# Sequence changes in a nanobody against a tetratricopeptide repeat protein

Target, a tetratricopeptide repeat protein: MRPAFLTAARLLQRGRESAIEGNDQEAVREYNQALQLLRSLPPERTRDVLLAHTHLAYYQTLALDNRGVAQEHLHLGISYARSTRDPLARAIAEECLSGLDIAL

Starting nanobody, numbered sequentially along its chain: QVQLVESGGGVVQPGRSLRLSCAASGFTGTILGMGWYRQAPGKQRELVASIKGPRGVINYADSVKGRFTISRDNSKNTMYLQMNSLKPEDTAVYYCAKLAEGGDFGRFYWGQGTQVTVSS

In silico complex, binder last:
Amino acid sequence: MRPAFLTAARLLQRGRESAIEGNDQEAVREYNQALQLLRSLPPERTRDVLLAHTHLAYYQTLALDNRGVAQEHLHLGISYARSTRDPLARAIAEECLSGLDIAL
Amino acid sequence: QVQLVESGGGVVQPGRSLRLSCAASGFTGTILGMGWYRQAPGKQRELVASIKGPRGVINYADSVKGRFTISRDNSKNTMYLQMNSLKPEDTAVYYCAKLAEGGDFGRFYWGQGTQVTVSS
């Protein structure tokens, strides 16, 4: 595994920990760093799986308070989850979709 | 099974107060946050207030700041919305929502809603 993928995975995990603590701004900063790193790399399945998980975590963090921005990330997370066929990312995307209130 | 049950809605005159409750049950994962939303006739559902994390980081919509107070009692798995100085513009169905992680993969759960009507 490339060192860059380990770095992105650590940033994603730190962002999720910040979100659990309610620290949305810190979580978003960490997700943005992970996304910036991943987008600088050549396309490959491992990169795109990490993009899916990072976008889905971004959605989960903002979904209560900033649903418009959160939905943009949900759409990207779903797209990468589908294109990679990653089972875990697809399961997370399906759970996120099943909880949506379309009226929002 | 996961349930969210709102209570405390009613019909009141402007300037009066109501206290909404949301009792949560059946959750086994980490709770990422809880919040209150409202939907007036012909309008989209909007955030009213949220409380997130173990320290209880709170956010309010501008239209309710200073009048509404969100709180929770973790020992009872219950979230509250104290609504003071109610205005006709606060008339809506109020929903509690919960975002959980772990076994629930960060899924939103919604209550059935409780009607709040503010009229003279």

All structures and outcomes here come from computational prediction rather than measurement.

1. Before L99Q and G106S go on the order sheet, do they hurt binding? Prediction: No, together they are expected to help. In the binder's CDR3 loop, L99 lies against target Q60 and L64, whereas Q99 hydrogen bonds to the Q60 backbone. Binder S106 also rests on Q60, which the glycine only grazes. A firmer hold around Q60 may explain the gain, though this variant cannot apportion the credit. It becomes the parent sequence.

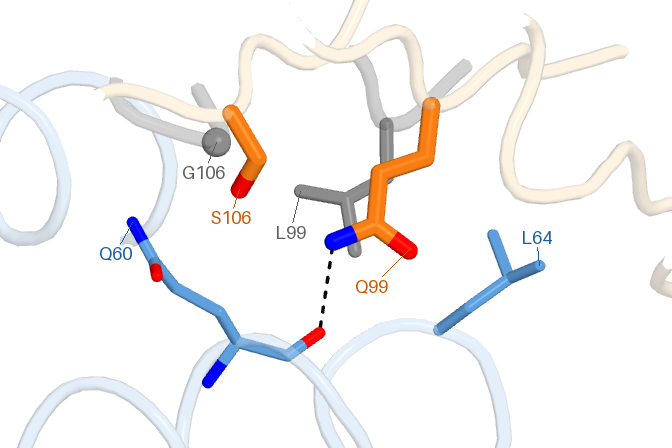
L99Q and G106S beside target Q60 and L64, with old side chains in gray, new ones in orange and target residues in blue. Each close-up shows one of several predicted models, with close polar atoms joined by dashes; the discussion ignores those that don't recur across predictions.

2. Would L32Y make the binder better? Prediction: Probably not; it looks unchanged. Leucine and tyrosine at this CDR1 position both lean on target I20, so the larger ring seems to add little to an existing hydrophobic contact. The parent sequence keeps L32.

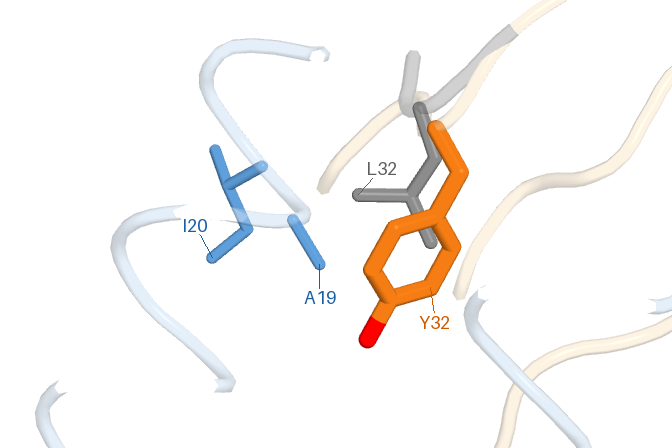
L32Y beside target A19 and I20.

3. What does G53F do to the interaction with the target? Prediction: It loosens the modelled interaction. G53 in CDR2 skims target I20, E21 and G22, and phenylalanine finds no substantial contact there either. Meanwhile, binder S50 loses its hydrogen bond and packing with target D65, suggesting that the rigid ring disturbs its neighbors. The change is dropped.

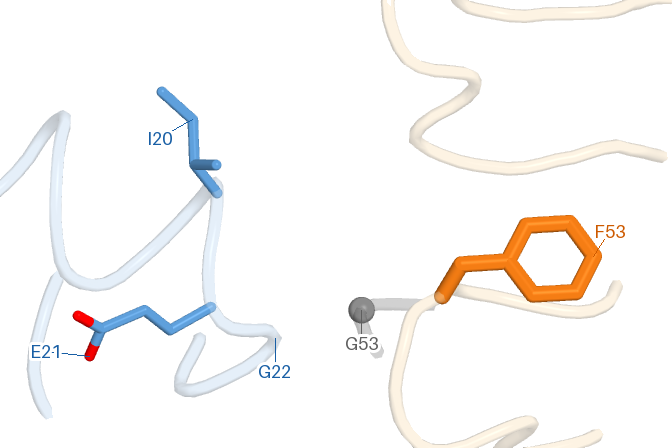
G53F near target I20, E21 and G22.

4. How do P54S and D104P alter the interaction between binder and target? Prediction: The computed interaction is enhanced. In CDR2, P54 rests on target E21, while S54 makes a backbone-to-backbone hydrogen bond with target I20, and binder R55 gains another with E21. In CDR3, D104 touches target L88, whereas P104 sits against target I92 and hydrogen bonds through its backbone to target Q60. Removing one proline may free CDR2 to pair with the target, and adding the other may steady CDR3. Both changes enter the parent sequence.

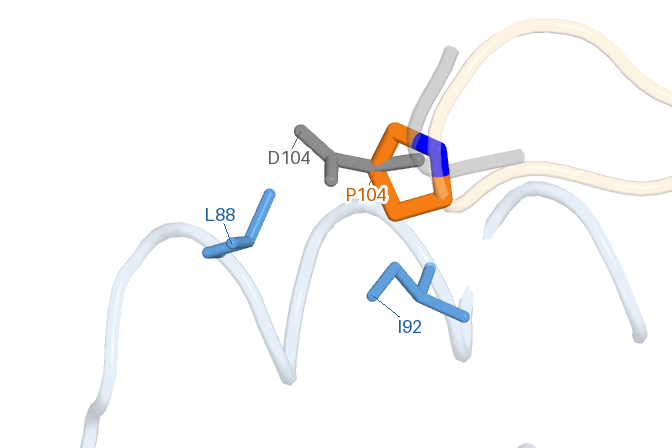
D104P beside target L88 and I92.

5. Do S54N and F105W make this a better or a worse binder? Prediction: A worse binder. Binder N54 keeps the serine's backbone bond to target I20 and adds contact with E21. In CDR3, F105 covers target A91, I92 and E95, but tryptophan meets L88 and I92, and binder P104 loses its bond to target Q60. The larger ring may displace the loop, although the asparagine could also contribute. Neither change is kept.

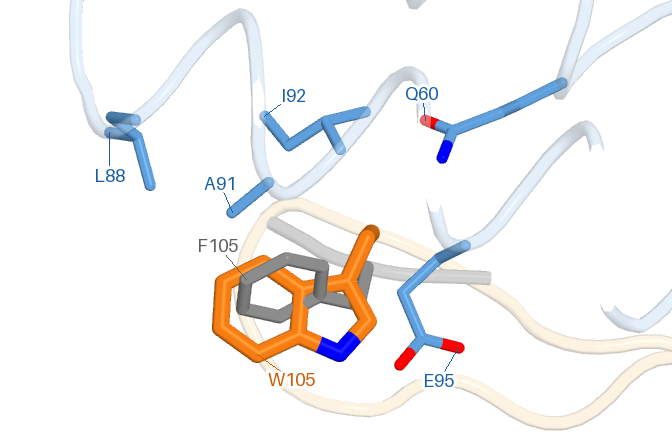
F105W among target Q60, L88, A91, I92 and E95.

6. Before Q99R is ordered, does it hurt binding? Prediction: Yes, binding is expected to suffer badly. Arginine preserves the glutamine's hydrogen bond to the target Q60 backbone and adds packing there. However, binder K52 loses its packing against target L64 and D65, and binder R55 loses its backbone bond to target E21. A longer, positively charged side chain may fit only at the expense of CDR2. Q99 stays.

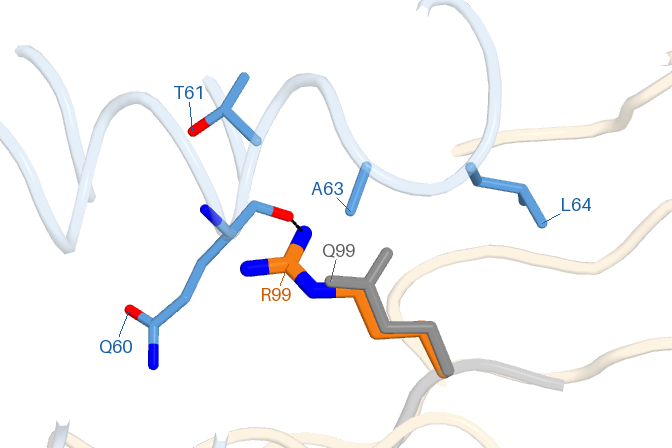
Q99R near target Q60, T61, A63 and L64.

7. Would K52H improve the binder? Prediction: Probably not; it looks far worse. K52 in CDR2 forms salt bridges with target D24 and D65, hydrogen bonds to the T61 backbone and lies along L64 and D65. The variant cannot be placed reliably on the target, so its contacts are unknown. Histidine, being shorter and mostly uncharged, is unlikely to replace lysine between two carboxylates. The parent sequence retains K52.

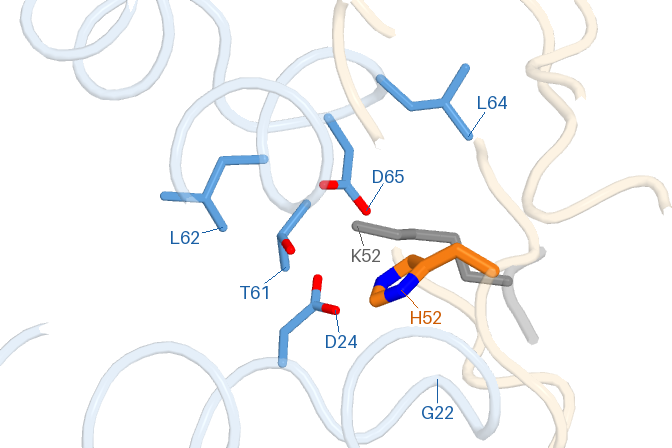
K52H, laid onto the parent's pose, near target G22, D24, T61, L62, L64 and D65.

8. What do S50I and F105E do to the interaction? Prediction: They greatly loosen the modelled interaction. In CDR2, the hydrogen bond from S50 to target D65 gives way to isoleucine packing against L64 and D65. Binder E105 gives up the phenylalanine's contacts with target A91 and I92 and brings a negative charge close to target E95. A lost polar partner and charge repulsion are both plausible costs, and both changes are discarded.

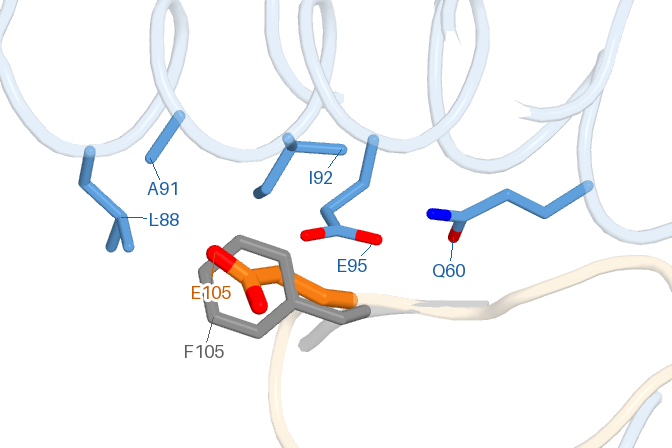
F105E among target Q60, L88, A91, I92 and E95.

9. How do R55G and E101P alter the interaction? Prediction: The computed interaction is sharply diminished. Binder R55 lies against target E21 and pairs with its backbone, but glycine scarcely reaches it. In CDR3, E101 brushes target I20 and proline has no lasting contact, while binder P104 loses its hold on target Q60 and I92. Glycine may slacken one loop as proline distorts the other. Neither is carried forward.

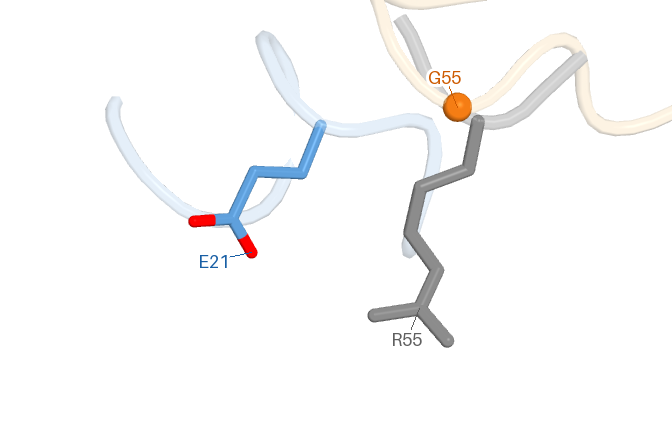
R55G beside target E21.

10. Does E101G give a better or a worse binder? Prediction: A better binder. The glutamate only grazes target I20, and glycine makes no consistent contact, so the benefit seems indirect. Binder R107 trades a salt bridge with target E95 for packing and a hydrogen bond to the backbone of target S98, and framework W110 gains a bond to the target G99 backbone. Glycine may let CDR3 settle more comfortably. This variant becomes the parent sequence.

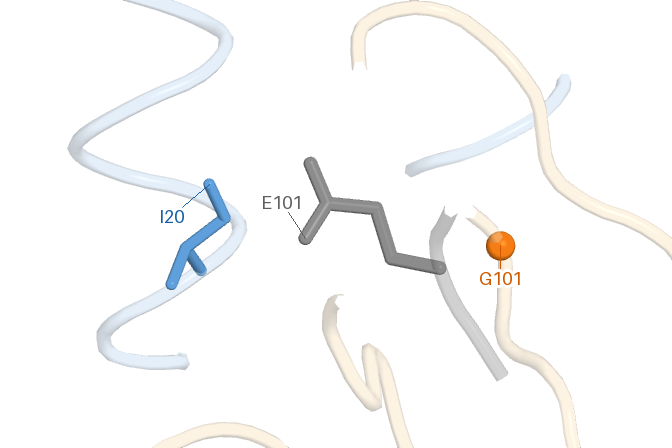
E101G near target I20.

11. Before L32G and F105L are ordered, do they hurt binding? Prediction: Yes, predicted binding suffers greatly. Glycine removes the contact between binder L32 and target I20, and binder T30 lets go of I20 too. Binder L105 still meets target A91, I92 and E95 but misses L88, which phenylalanine reaches in the current parent. Two hydrophobic patches lose cover, and either could account for the decline. Both changes are set aside.

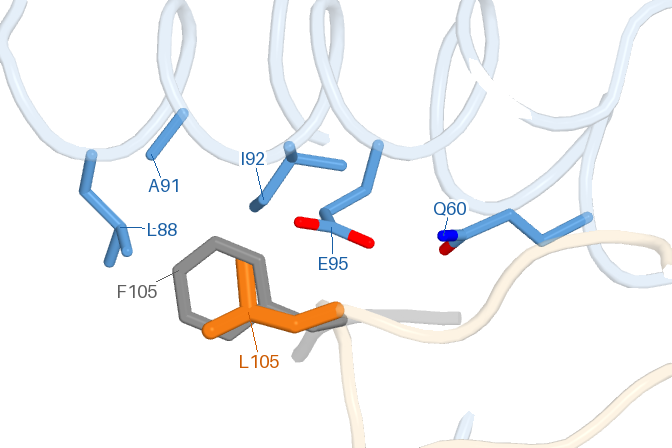
F105L among target Q60, L88, A91, I92 and E95.

12. Would P104Y make the binder better? Prediction: Probably not; it looks worse. Tyrosine retains the proline's backbone bond to target Q60 and contact with I92, and also reaches target R16 and L88, while binder W110 leaves target A103. These contacts do not readily explain the result; proline's restraint on the loop may matter more than added surface. P104 stays.

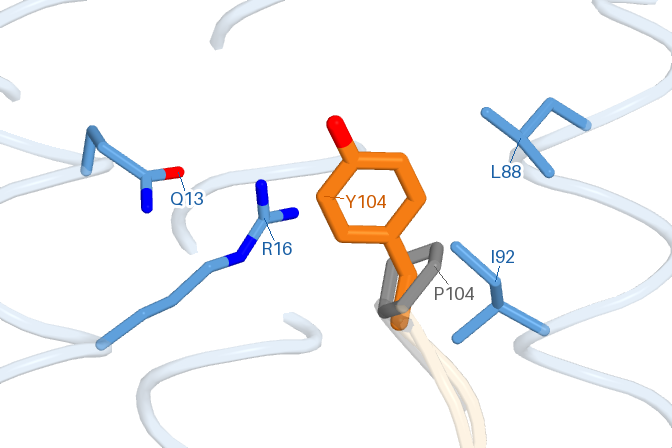
P104Y near target Q13, R16, L88 and I92.

13. What does Q99L do to the interaction? Prediction: It loosens the modelled interaction. Restoring the original leucine removes the hydrogen bond to the target Q60 backbone and leaves only glancing contact with Q60 and A63. A new salt bridge from framework R45 to target D101 does not make up the difference. This single change suggests that a neutral hydrogen bond donor suits the position, and Q99 is retained.

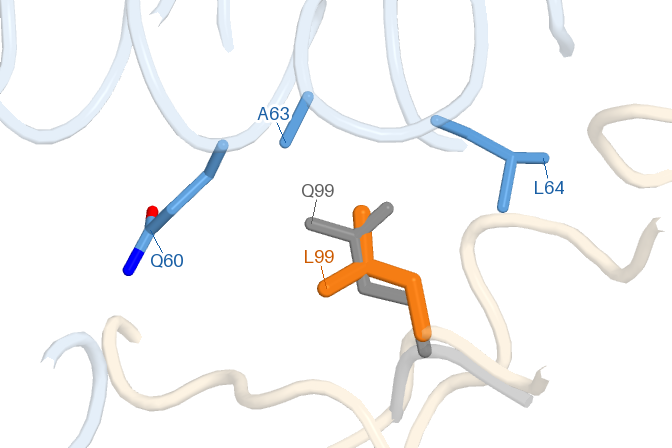
Q99L beside target Q60, A63 and L64.

14. How do G53Q and V57L alter the interaction? Prediction: They leave its computed strength about the same. In CDR2, G53 skims target A19 through G22, while glutamine finds no stable partner. Binder V57 rests on target G22, which leucine only brushes. Gains by binder R45 at target R67 and D101 may offset packing lost at target I20, L64 and D65. The parent sequence stands.

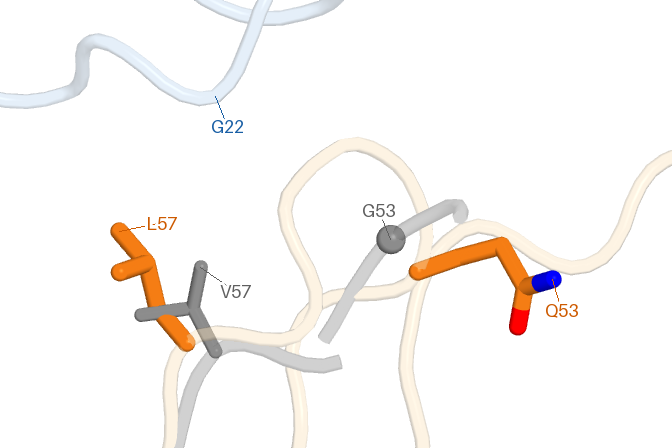
G53Q and V57L near target G22, with the parent laid onto the variant's pose.

15. Does R55Y turn this into a better or a worse binder? Prediction: A worse binder. Both residues lie against target E21 and pair with its backbone, and the only contact lost is between binder W110 and target A103. The local contacts thus offer no clear explanation, though arginine's positive charge may suit the acidic neighborhood of E21. R55 stays.

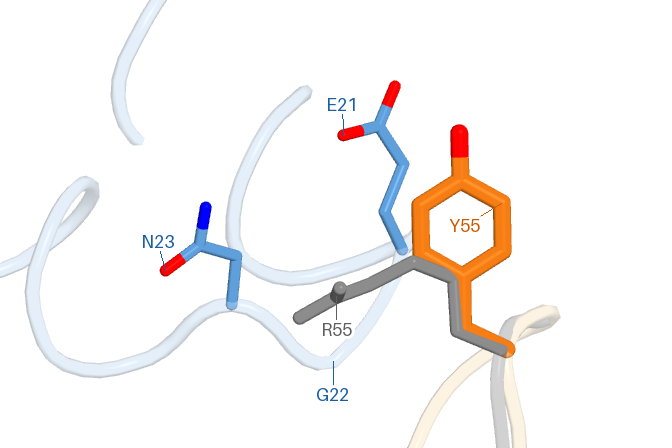
R55Y beside target E21, G22 and N23.

16. Before F105M goes on the order sheet, does it hurt binding? Prediction: Yes, binding is expected to suffer. Methionine keeps the contacts with target A91, I92 and E95 but loses L88. With no accompanying change, this suggests that the flat phenyl ring spans the helix surface better than a flexible chain does. The parent sequence keeps F105.

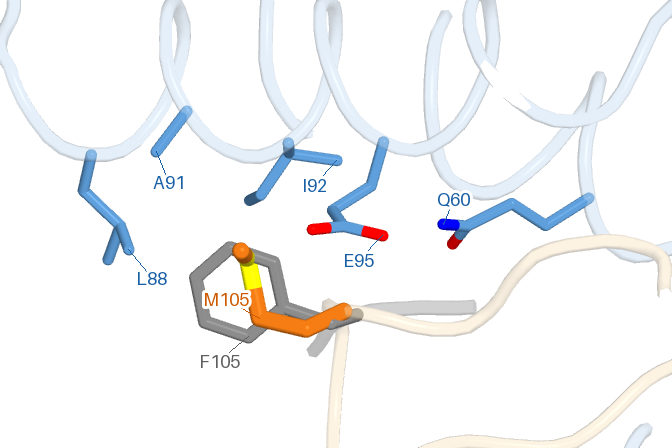
F105M among target Q60, L88, A91, I92 and E95.

17. Would F105V and Y109W improve the binder? Prediction: Probably not; the variant looks worse. Valine retains target I92 and E95 but falls short of L88 and A91, and binder P104 loses its bond to target Q60. In CDR3, Y109 hardly meets target E95, and tryptophan makes no persistent contact. The smaller side chain at 105 seems the likelier cause, though the pair leaves that unproven. Neither change is kept.

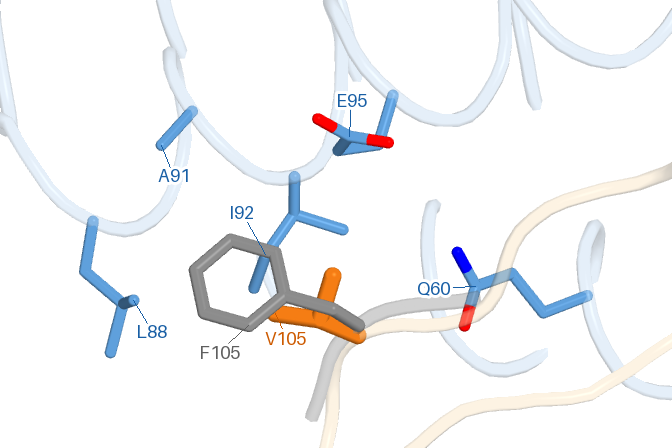
F105V among target Q60, L88, A91, I92 and E95.

18. What do V57L and P104A do to the interaction? Prediction: They loosen the modelled interaction severely. Binder L57 touches target G22 as valine does, and A104 preserves the proline's backbone bond to target Q60 and contact with I92. Only the hydrogen bond from binder S50 to target D65 disappears, which may not explain so large a drop. A less rigid CDR3 could contribute, but the two changes cannot be separated here. Both are dropped.

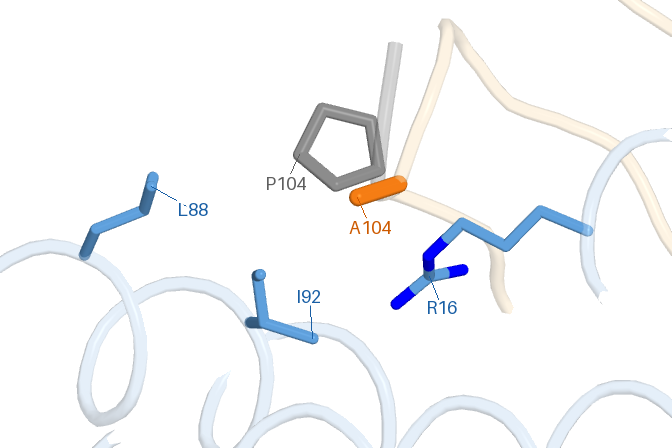
P104A near target R16, L88 and I92.

The best design is variant 10, which carries P54S, L99Q, E101G, D104P and G106S and is predicted to bind far better than the start, with a confidently modelled interface.

Final sequence: QVQLVESGGGVVQPGRSLRLSCAASGFTGTILGMGWYRQAPGKQRELVASIKGSRGVINYADSVKGRFTISRDNSKNTMYLQMNSLKPEDTAVYYCAKQAGGGPFSRFYWGQGTQVTVSS

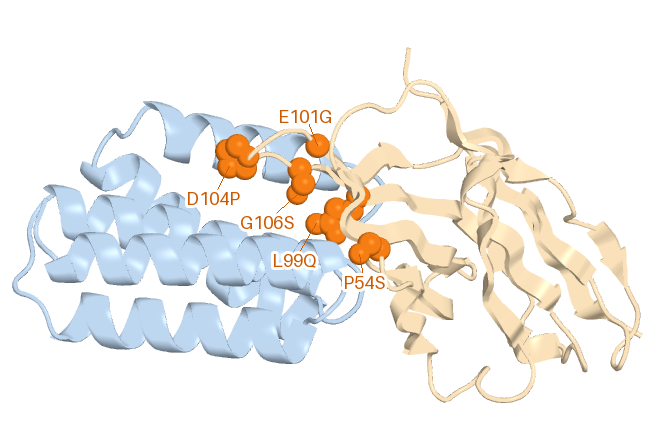
The final complex, with the target in pale blue, the binder in pale orange and side chains that differ from the start as orange spheres.

Against this target, the predictions favor a binder with lysine at 52 between target D24 and D65, supported by a small hydrogen bonding residue, S50. Binder S54 and R55 pair with the backbone of target I20 and E21, while leucine or tyrosine at 32 covers I20. In CDR3, they favor neutral glutamine at 99 for the target Q60 backbone, glycine at 101, proline at 104 and phenylalanine at 105 across target L88, A91, I92 and E95. Binder Y37 and F108 also contact target L64, though no variant tests them.

The predictions disfavor histidine at 52, phenylalanine at 53, tyrosine at 55 or 104, and arginine or leucine at 99. Every variant that replaces F105 also fares worse, although only methionine is tested alone, and an acidic residue facing target E95 looks particularly unsuitable.